A helical minibinder against a Fido domain protein

The starting design is a 78-residue minibinder with two helices. It lays its first helix across a mostly helical face of the target, a Fido domain-containing protein from Microbacteriaceae, while its second helix touches the edge of that face.

Target sequence: MQRSLFRLEKSLPELVWNAAALEGNTFTLPQVQTLLDGVTVGGKKLEEAEQILALSEGMGLMISAVRDGSFSLRKEMSDRIHGVIARYEAIESGNFRGEGSVHGGGSVTLASGGTVDGDPTGKNGEQLREDYTNLLAGLGALGDPRARALVYFASATRSQFYFDGNKRTARIMMTGALVQSGFEPINIPYARHEEFNVALDEVFRTDDGTRLISFLTTCTMVDRRRERR

Starting binder: MSVKEKRLMRLAKFMIQFLLLLLIKTAFSFKKDKSDDPDKDDDDYDDDDDDFFKDFFDIIISLFNIIEFLKKAFAKKA

Predicted complex (target, then binder):
């Protein structure tokens, strides 16, 4: 755990940069480092800088929770992270769709074109809350923390629990679950965004997570030095 | 199928997809380790065999636990 947290903290600017670039943010990695060092970056839209800072704050919240032992995949943790990272972008940030006064939402435009609806909210968001409870119960059937983390990412992304910021929130939650169990953080590189987007489209179009799960295992998931070569 | 049943089956599908990937990766790594280093008498073959059987049994246990999860979840009715 301590070694994984150290590597996470050292990689934080790159992880934030890749997450933002995958959302279309135009900051470069050096510009992200400059902004995170407290220095204004000229020539960029305010909303892009806010996204970078919010992602860094959300990662920091997760790191602190892992360090003090309070991190978990419970809804309360997900809502806290979402409220931080999506407060300027998502309707009713920190709450599932339907839990507030705004209805609908959760549709995703696929990279291949077309749209797919997220899961239905139920009355006052109660179906999404039940789905989350069942997600956690199902993850409890898995002994492998890597399985729990990756299946969580696929499930939370597919369900679209929030109006926006679902992938970014799920990424931070997945990262926390991995690092809490002593695994390295997953770094989804912007350079592989086409492969990532194809895998996401398959999840949304067909509920098939095979490509996404396989892709994620190639994104810095370090085996425990078993001699397999 | 109800909304709840659809969500539970999708979750089970994702879990099974990960377990199958883990099984394939574990088996492949065992074979690669023996093939890639023929000169090492102290290679990890015996360790890889123990890890493989442990991983294999963990996957089997997880499959039983998934079945039990589904049985409990479908038995709950509002």
């Amino acid at each position: 755990m301590q070694r994984s947290l150290f590597r996470l903290e050292k990689s934080l600017p790159e992880l934030v940069w890749n997450a933002a670039a995958l959302e279309g943010n135009t900051f470069t990695l050096p510009q992200v480092q400059t902004l995170l060092d407290g220095v204004t970056v000229g020539g960029k839209k305010l909303e892009e800088a806010e996204q970078i800072l919010a992602l860094s704050e959300g990662m920091g919240l997760m790191i602190s929770a892992v360090r003090d032992g309070s991190f978990s995949l419970r809804k309360e943790m997900s809502d806290r992270i979402h409220g931080v990272i999506a407060r300027y972008e998502a309707i009713e940030s920190g709450n599932f769709r339907g839990e507030g006064s705004v209805h609908g939402g959760g549709s995703v435009t696929l990279a291949s074109g077309g749209t797919v609806d997220g899961d239905p909210t139920g009355k006052n968001g109660e179906q999404l809350r039940e789905d989350y409870t069942n997600l956690l119960a199902g993850l409890g059937a898995l002994g492998d923390p890597r399985a729990r983390a990756l299946v969580y990412f696929a499930s939370a992304t597919r369900s679209q629990f929030y109006f926006d910021g679902n992938k970014r929130t799920a990424r931070i939650m997945m990262t926390g679950a991995l690092v809490q169990s002593g695994f390295e953080p997953i770094n989804i590189p912007y350079a592989r965004h086409e492969e990532f987007n194809v895998a996401l489209d398959e999840v949304f179009r067909t509920d098939d997570g095979t490509r996404l799960i396989s892709f994620l295992t190639t994104c810095t998931m370090v085996d425990r030095r078993r001699e397999r070569r | 199928m109800s909304v709840k049943e659809k969500r539970l089956m999708r979750l089970a599908k994702f879990m099974i997809q990960f377990l199958l990937l883990l099984l394939i990766k574990t088996a492949f790594s065992f074979k690669k380790d023996k093939s890639d280093d023929p000169d090492k008498d102290d290679d990890d073959y015996d360790d890889d065999d123990d890890d493989f059987f442990k991983d294999f049994f963990d996957i089997i246990i997880s499959l039983f636990n998934i079945i039990e999860f589904l049985k409990k979840a479908f038995a709950k009715k509002a």

Near the binder's N terminus, K4 forms a salt bridge with target E130, and R7 and R10 pair with target D119. Farther along, binder L11, F14, M15 and F18 cover a largely nonpolar surface that includes target L135, L142, V151, A154 and I213. All structures and effects on binding described here are computed, and none has been tested by experiment. Each step makes several swaps in the working design, the best so far, and is judged against it.

The first step, R7L+S29T+D51L, is predicted to be affinity-reducing. Leucine at binder position 7 still lies against target D131, but has no charge to sustain the salt bridge with target D119. The new T29 hydrogen-bonds to the target backbone at T217, while position 51 stays clear of the target. The lost charge pair plausibly outweighs the gain, and the swaps are dropped.

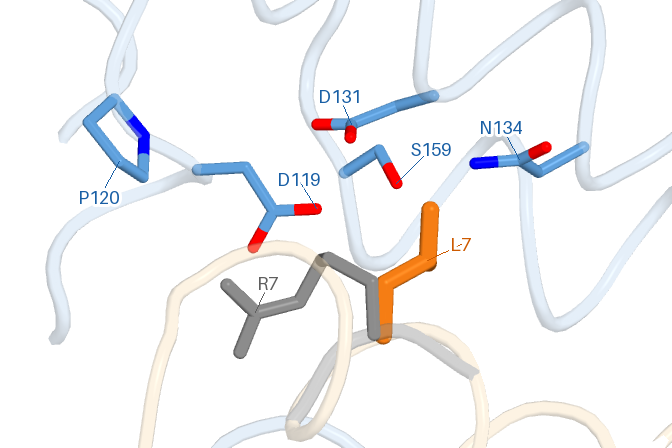
R7L near target D119 and D131, with the old side chain in gray, the new one in orange and target residues in blue. Dashes in these pictures mark polar contacts in a single prediction; some don't hold up in repeat predictions, and the text doesn't count them.

Once V3L+L21Q+S62I is in the sequence, predicted affinity is lower. Binder L3 gives up the valine's packing on target Q127, and Q21 keeps target S214 but leaves the nonpolar I213. Binder I62 settles on target L142, and R7 switches its salt bridge from target D119 to D131. With so much rearranged, no single cause stands out.

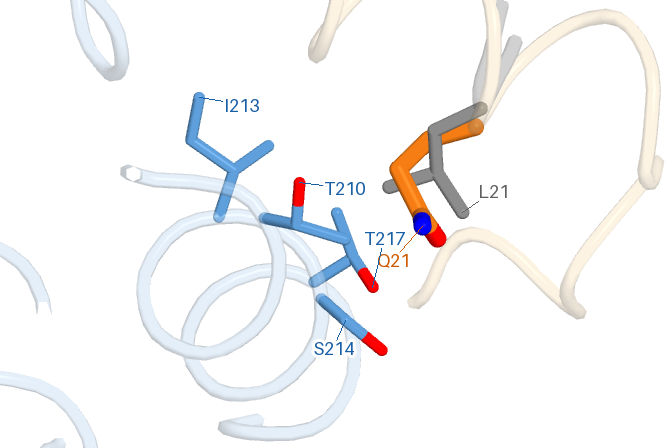
L21Q beside target I213 and S214.

Variant K32I+S62Y+N65Y behaves in the model as a weaker binder. Binder I32 reaches target F183, Y62 spreads over target L142 through D144, and Y65 meets target A141 as the asparagine did. These added contacts do not explain the decline, although the binder also shifts, perhaps to accommodate the rings. The starting design remains the working design.

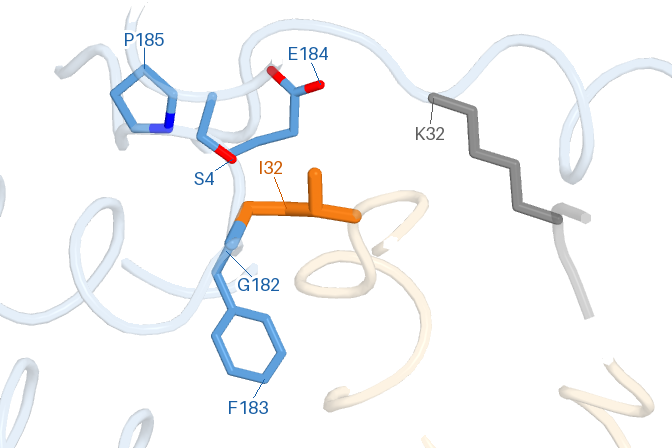
K32I near target F183, with the old binder laid onto the new pose.

If F18A+L21A+K77Y is applied, predicted binding goes up. Binder F18 lay against target R146, A147, L150 and I213, and the alanine keeps only A147 and I213. Binder A21 merely grazes the target, as does Y77 near target E130. The binder repositions, and its F14 now also packs against target V151 and R158. Trimming bulk may let the helix seat better around that ring, though the swaps are not tested separately. All three enter the working design.

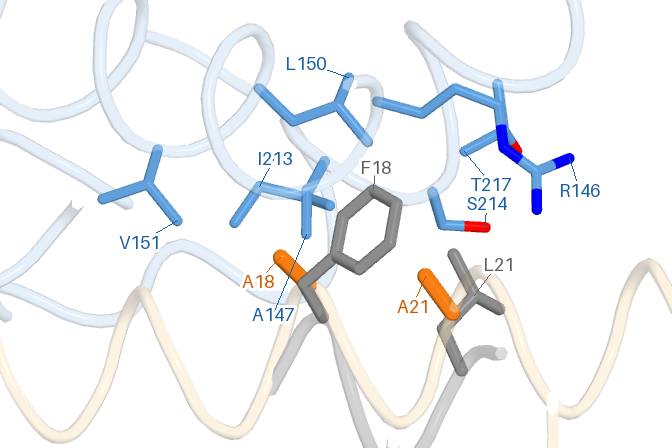
F18A and L21A facing target A147, L150 and I213.

The combination K4L+L11S+F69L is classed by prediction as affinity-reducing. Binder position 4 loses its salt bridge with target E130, the small polar S11 no longer reaches target L135, and L69 leaves target A137 and G138, where the phenylalanine rested. The binder moves, also breaking the pairing of its R10 with target D207. Any of these losses could contribute.

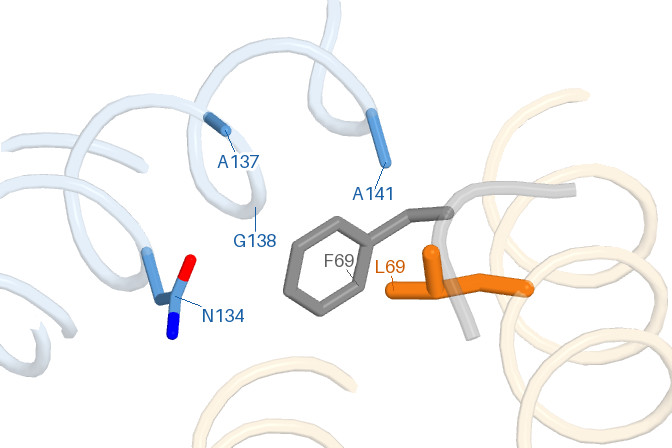
F69L near target A137 and G138.

With K13R+K25I+S29K in place, affinity is expected to be about unchanged. Arginine at binder position 13 donates a hydrogen bond to the backbone of target D207, just as lysine does. Binder I25 trades a hydrogen bond to the backbone of target T217 for packing against that residue, and K29 finds no partner. The exchanges seem roughly even, and the working design stays as it is.

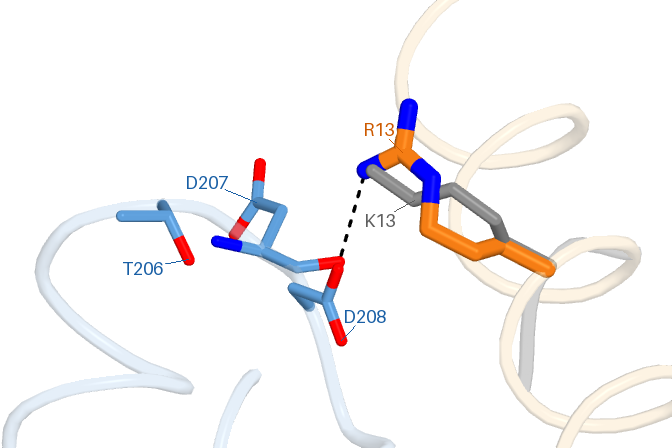
K13R beside target D207.

Variant L11V+D44G+S62M is modeled as a compromised binder. The shorter V11 still touches target L135, G44 is away from the interface, and M62 extends over target L142 through D144. The binder shifts, and its F14 loses target R158. Isoleucine, tyrosine and methionine at position 62 have now each accompanied a decline, which suggests that extra bulk is unhelpful there.

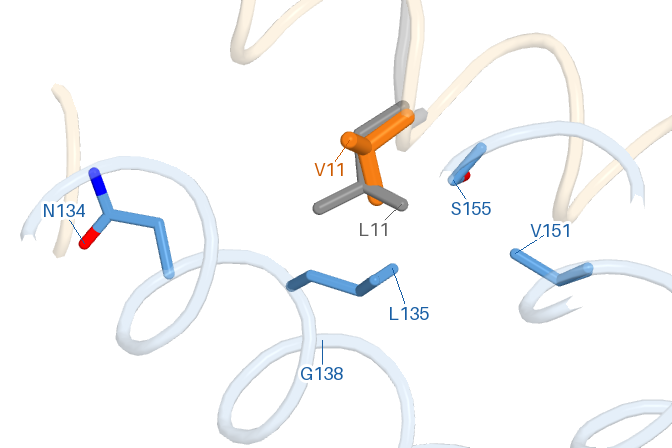
L11V near target L135 and V151.

Applying R10H+M15Q+A18M sends predicted binding down sharply. The model cannot place this binder reliably, so only the old contacts offer clues. Binder R10 bridged target D119 and D207 and hydrogen-bonded to target S159, a role ill suited to the shorter, mostly neutral histidine. Glutamine also brings polarity to where binder M15 lay on target L142 and V151, and methionine restores bulk at position 18.

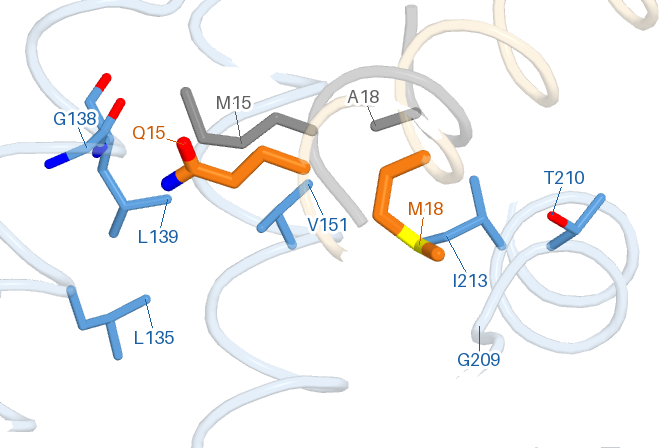
A18M and M15Q near target G138, V151 and I213.

The set R10H+K25L+F69S is predicted to be strongly affinity-reducing. Again no dependable bound arrangement emerges. Leucine cannot make binder K25's side-chain hydrogen bond to target T217, and serine lacks the ring that covered target A137 and G138. R10H is shared with the previous step, making it the leading suspect, though it is never tried alone.

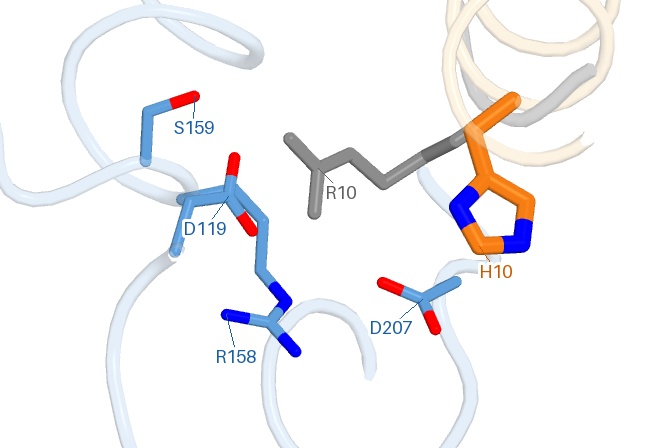
R10H among target D119, R158, S159 and D207.

Once F14L+L22H+F69Y is introduced, computed affinity is much lower. Binder L14 retains target A154 and S155 but misses V151, R158 and G209, which the broad ring reached. Binder H22 exchanges packing on target R146, A147 and L150 for a hydrogen bond to target D144, and Y69 adds one to the backbone of target N134. As the binder shifts, its R10 and K13 lose their bonds to target D207. The new polar contacts appear to be poor compensation.

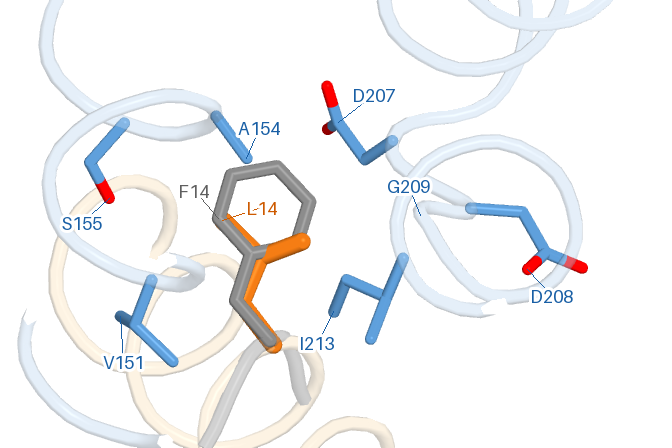
F14L near target V151, A154 and S155.

Variant K13F+A18F+Y45R behaves as a far weaker binder in the model. Binder F13 cannot hydrogen-bond to target D207, and position 45 loses a glancing touch on target R224. The restored F18 recovers its old contacts, but the binder moves and its F14 lets go of target V151 and R158. This reverses the gain seen with F18A, supporting the idea that a ring at 18 keeps F14 from seating fully.

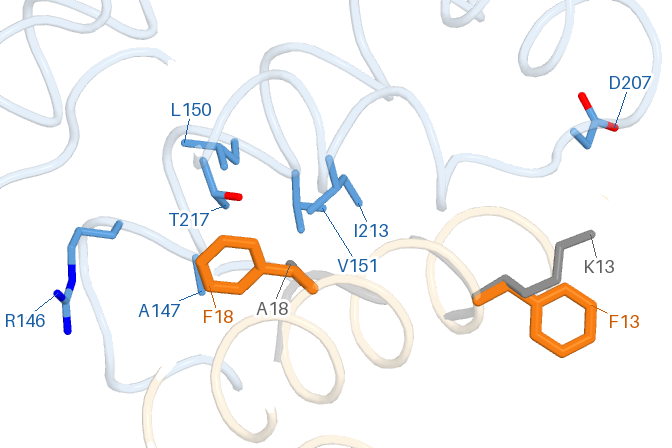
A18F and K13F with target L150, I213 and D207.

If T26F+F28Q+D58N is applied, binding is expected to rise. Binder T26 had no lasting contact, whereas F26 packs against target R146, and an aromatic ring is a good partner for arginine's flat, charged group. Binder L22 additionally meets target D144, and I66 meets target L142. Positions 28 and 58 stay off the target, so F26 is the likeliest contributor, although indirect effects remain possible. All three swaps join the working design.

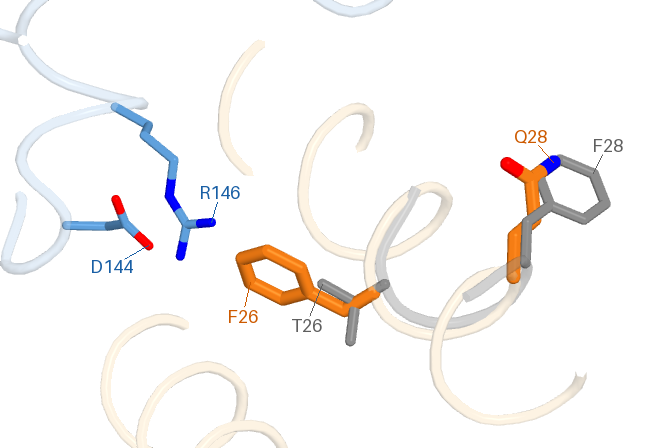
T26F and F28Q, with target D144 and R146.

The combination K4E+A18Q+K76N is classed as affinity-reducing in the prediction. Binder E4 puts a negative charge beside target E130, where lysine formed a salt bridge. Binder Q18 pushes a polar amide among target L150, V151 and I213, while F14 loses V151 and L22 loses target D144 and R146. Position 76 makes no contact. Repulsion and crowding are both plausible causes.

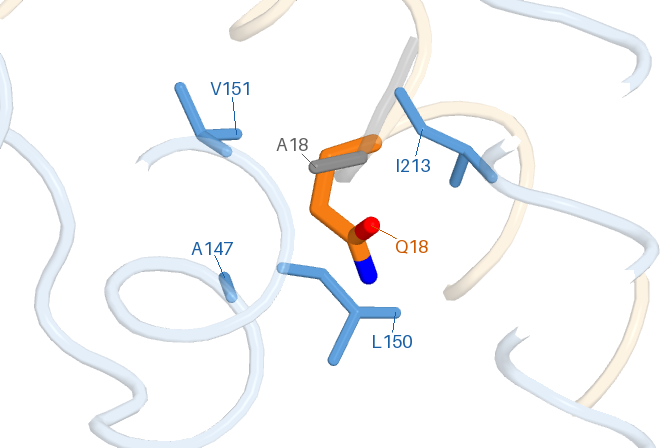
A18Q among target A147, L150, V151 and I213.

With L8I+K13R+D43L in the sequence, predicted affinity is essentially the same. Binder I8 packs on target N134 as leucine did, R13 again preserves the hydrogen bond to the backbone of target D207, and position 43 stays away from the target. The interface seems to tolerate these conservative swaps without profiting, and they are not kept.

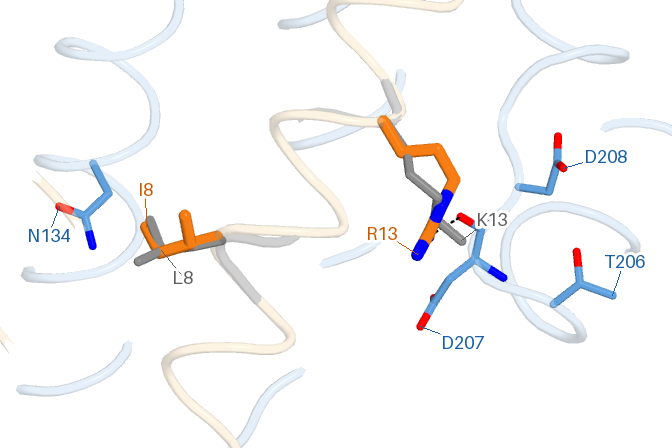
K13R and L8I with target D207 and N134.

Variant M15L+A18W+D48W is modeled as a severely compromised binder. Binder L15 falls short of target V151, while W18 spreads from target R146 to T217. Binder W48 gives up a salt bridge with target R226 and packs widely, including on target L150 and L178. The binder is displaced, with its L19 leaving target L142 and its L22 leaving target D144 and R146. The tryptophans probably win their contacts at the expense of the helix's fit.

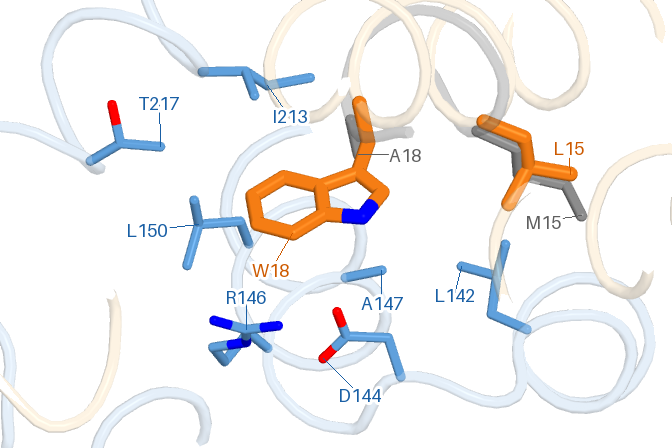
A18W and M15L near target L142, R146, L150 and I213.

Applying M15K+A21M+L22Q makes predicted binding fall steeply. Binder K15 keeps the methionine's neighbors and hydrogen-bonds to the backbone of target G138, but brings a charge into nonpolar surroundings, which is probably costly. Binder Q22 bonds to target D144 while abandoning R146, A147 and L150. Binder M21 adds packing on target I213 and S214, yet R10 loses its salt bridge with target D207 and Q17 loses a hydrogen bond to target T210.

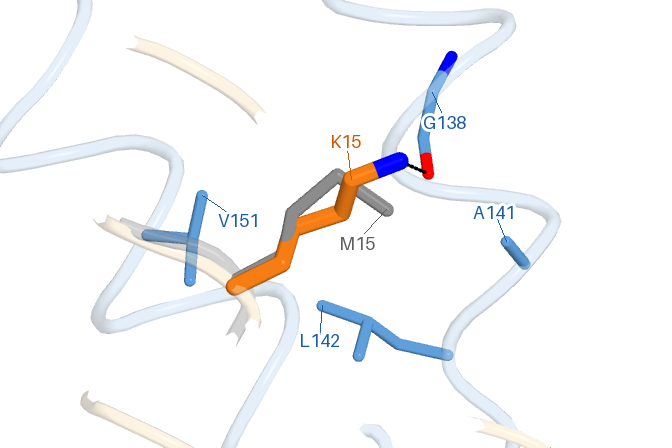
M15K near target G138, L142 and V151.

The best design overall is therefore the starting sequence with F18A+L21A+T26F+F28Q+D58N+K77Y. It is predicted to bind better than the start, with a confidently modeled interface.

Final binder: MSVKEKRLMRLAKFMIQALLALLIKFAQSFKKDKSDDPDKDDDDYDDDDDDFFKDFFNIIISLFNIIEFLKKAFAKYA

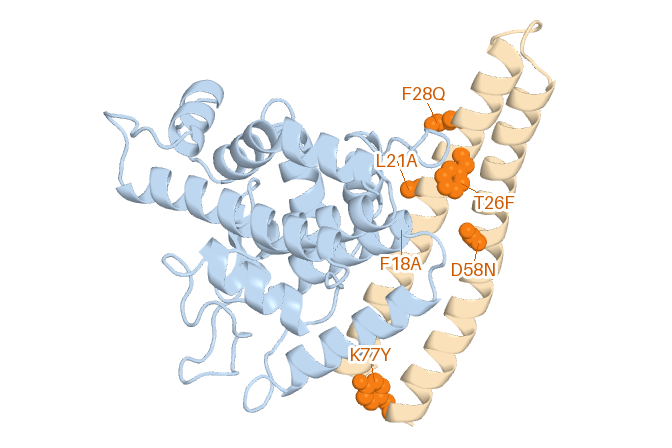
The final complex, with the target in pale blue, the binder in pale orange and side chains that differ from the start as orange spheres.

Because the swaps come in groups, the lessons for single positions are inferences. The predictions favor a first helix that begins with positive charges facing the target's acidic residues: K4 for E130, R7 for D119 and D131, and above all R10 for D119 and D207. Either lysine or arginine at binder position 13 serves the backbone of target D207. Binder Q17, never varied, hydrogen-bonds to target D208 through T210.

In the middle of that helix they favor nonpolar side chains of well-matched size: L11 on target L135, the F14 ring on target V151 and A154, M15 on target L142 and V151, and L22 on target A147 and L150. Alanine is preferred at binder positions 18 and 21, and F26 adds a ring against target R146. On the second helix, the favored design keeps a small S62, rests F69 on target A137 and G138, and pairs D48, D51 and D55 with the target's arginines R146, R225 and R226.

The predictions weigh against removing or reversing the N-terminal positive charges, putting polar groups at binder positions 11, 15 or 22, and adding bulk at 18, 21 or 62. On this target, a larger side chain that touches more often leaves the rest of the binder fitting less well.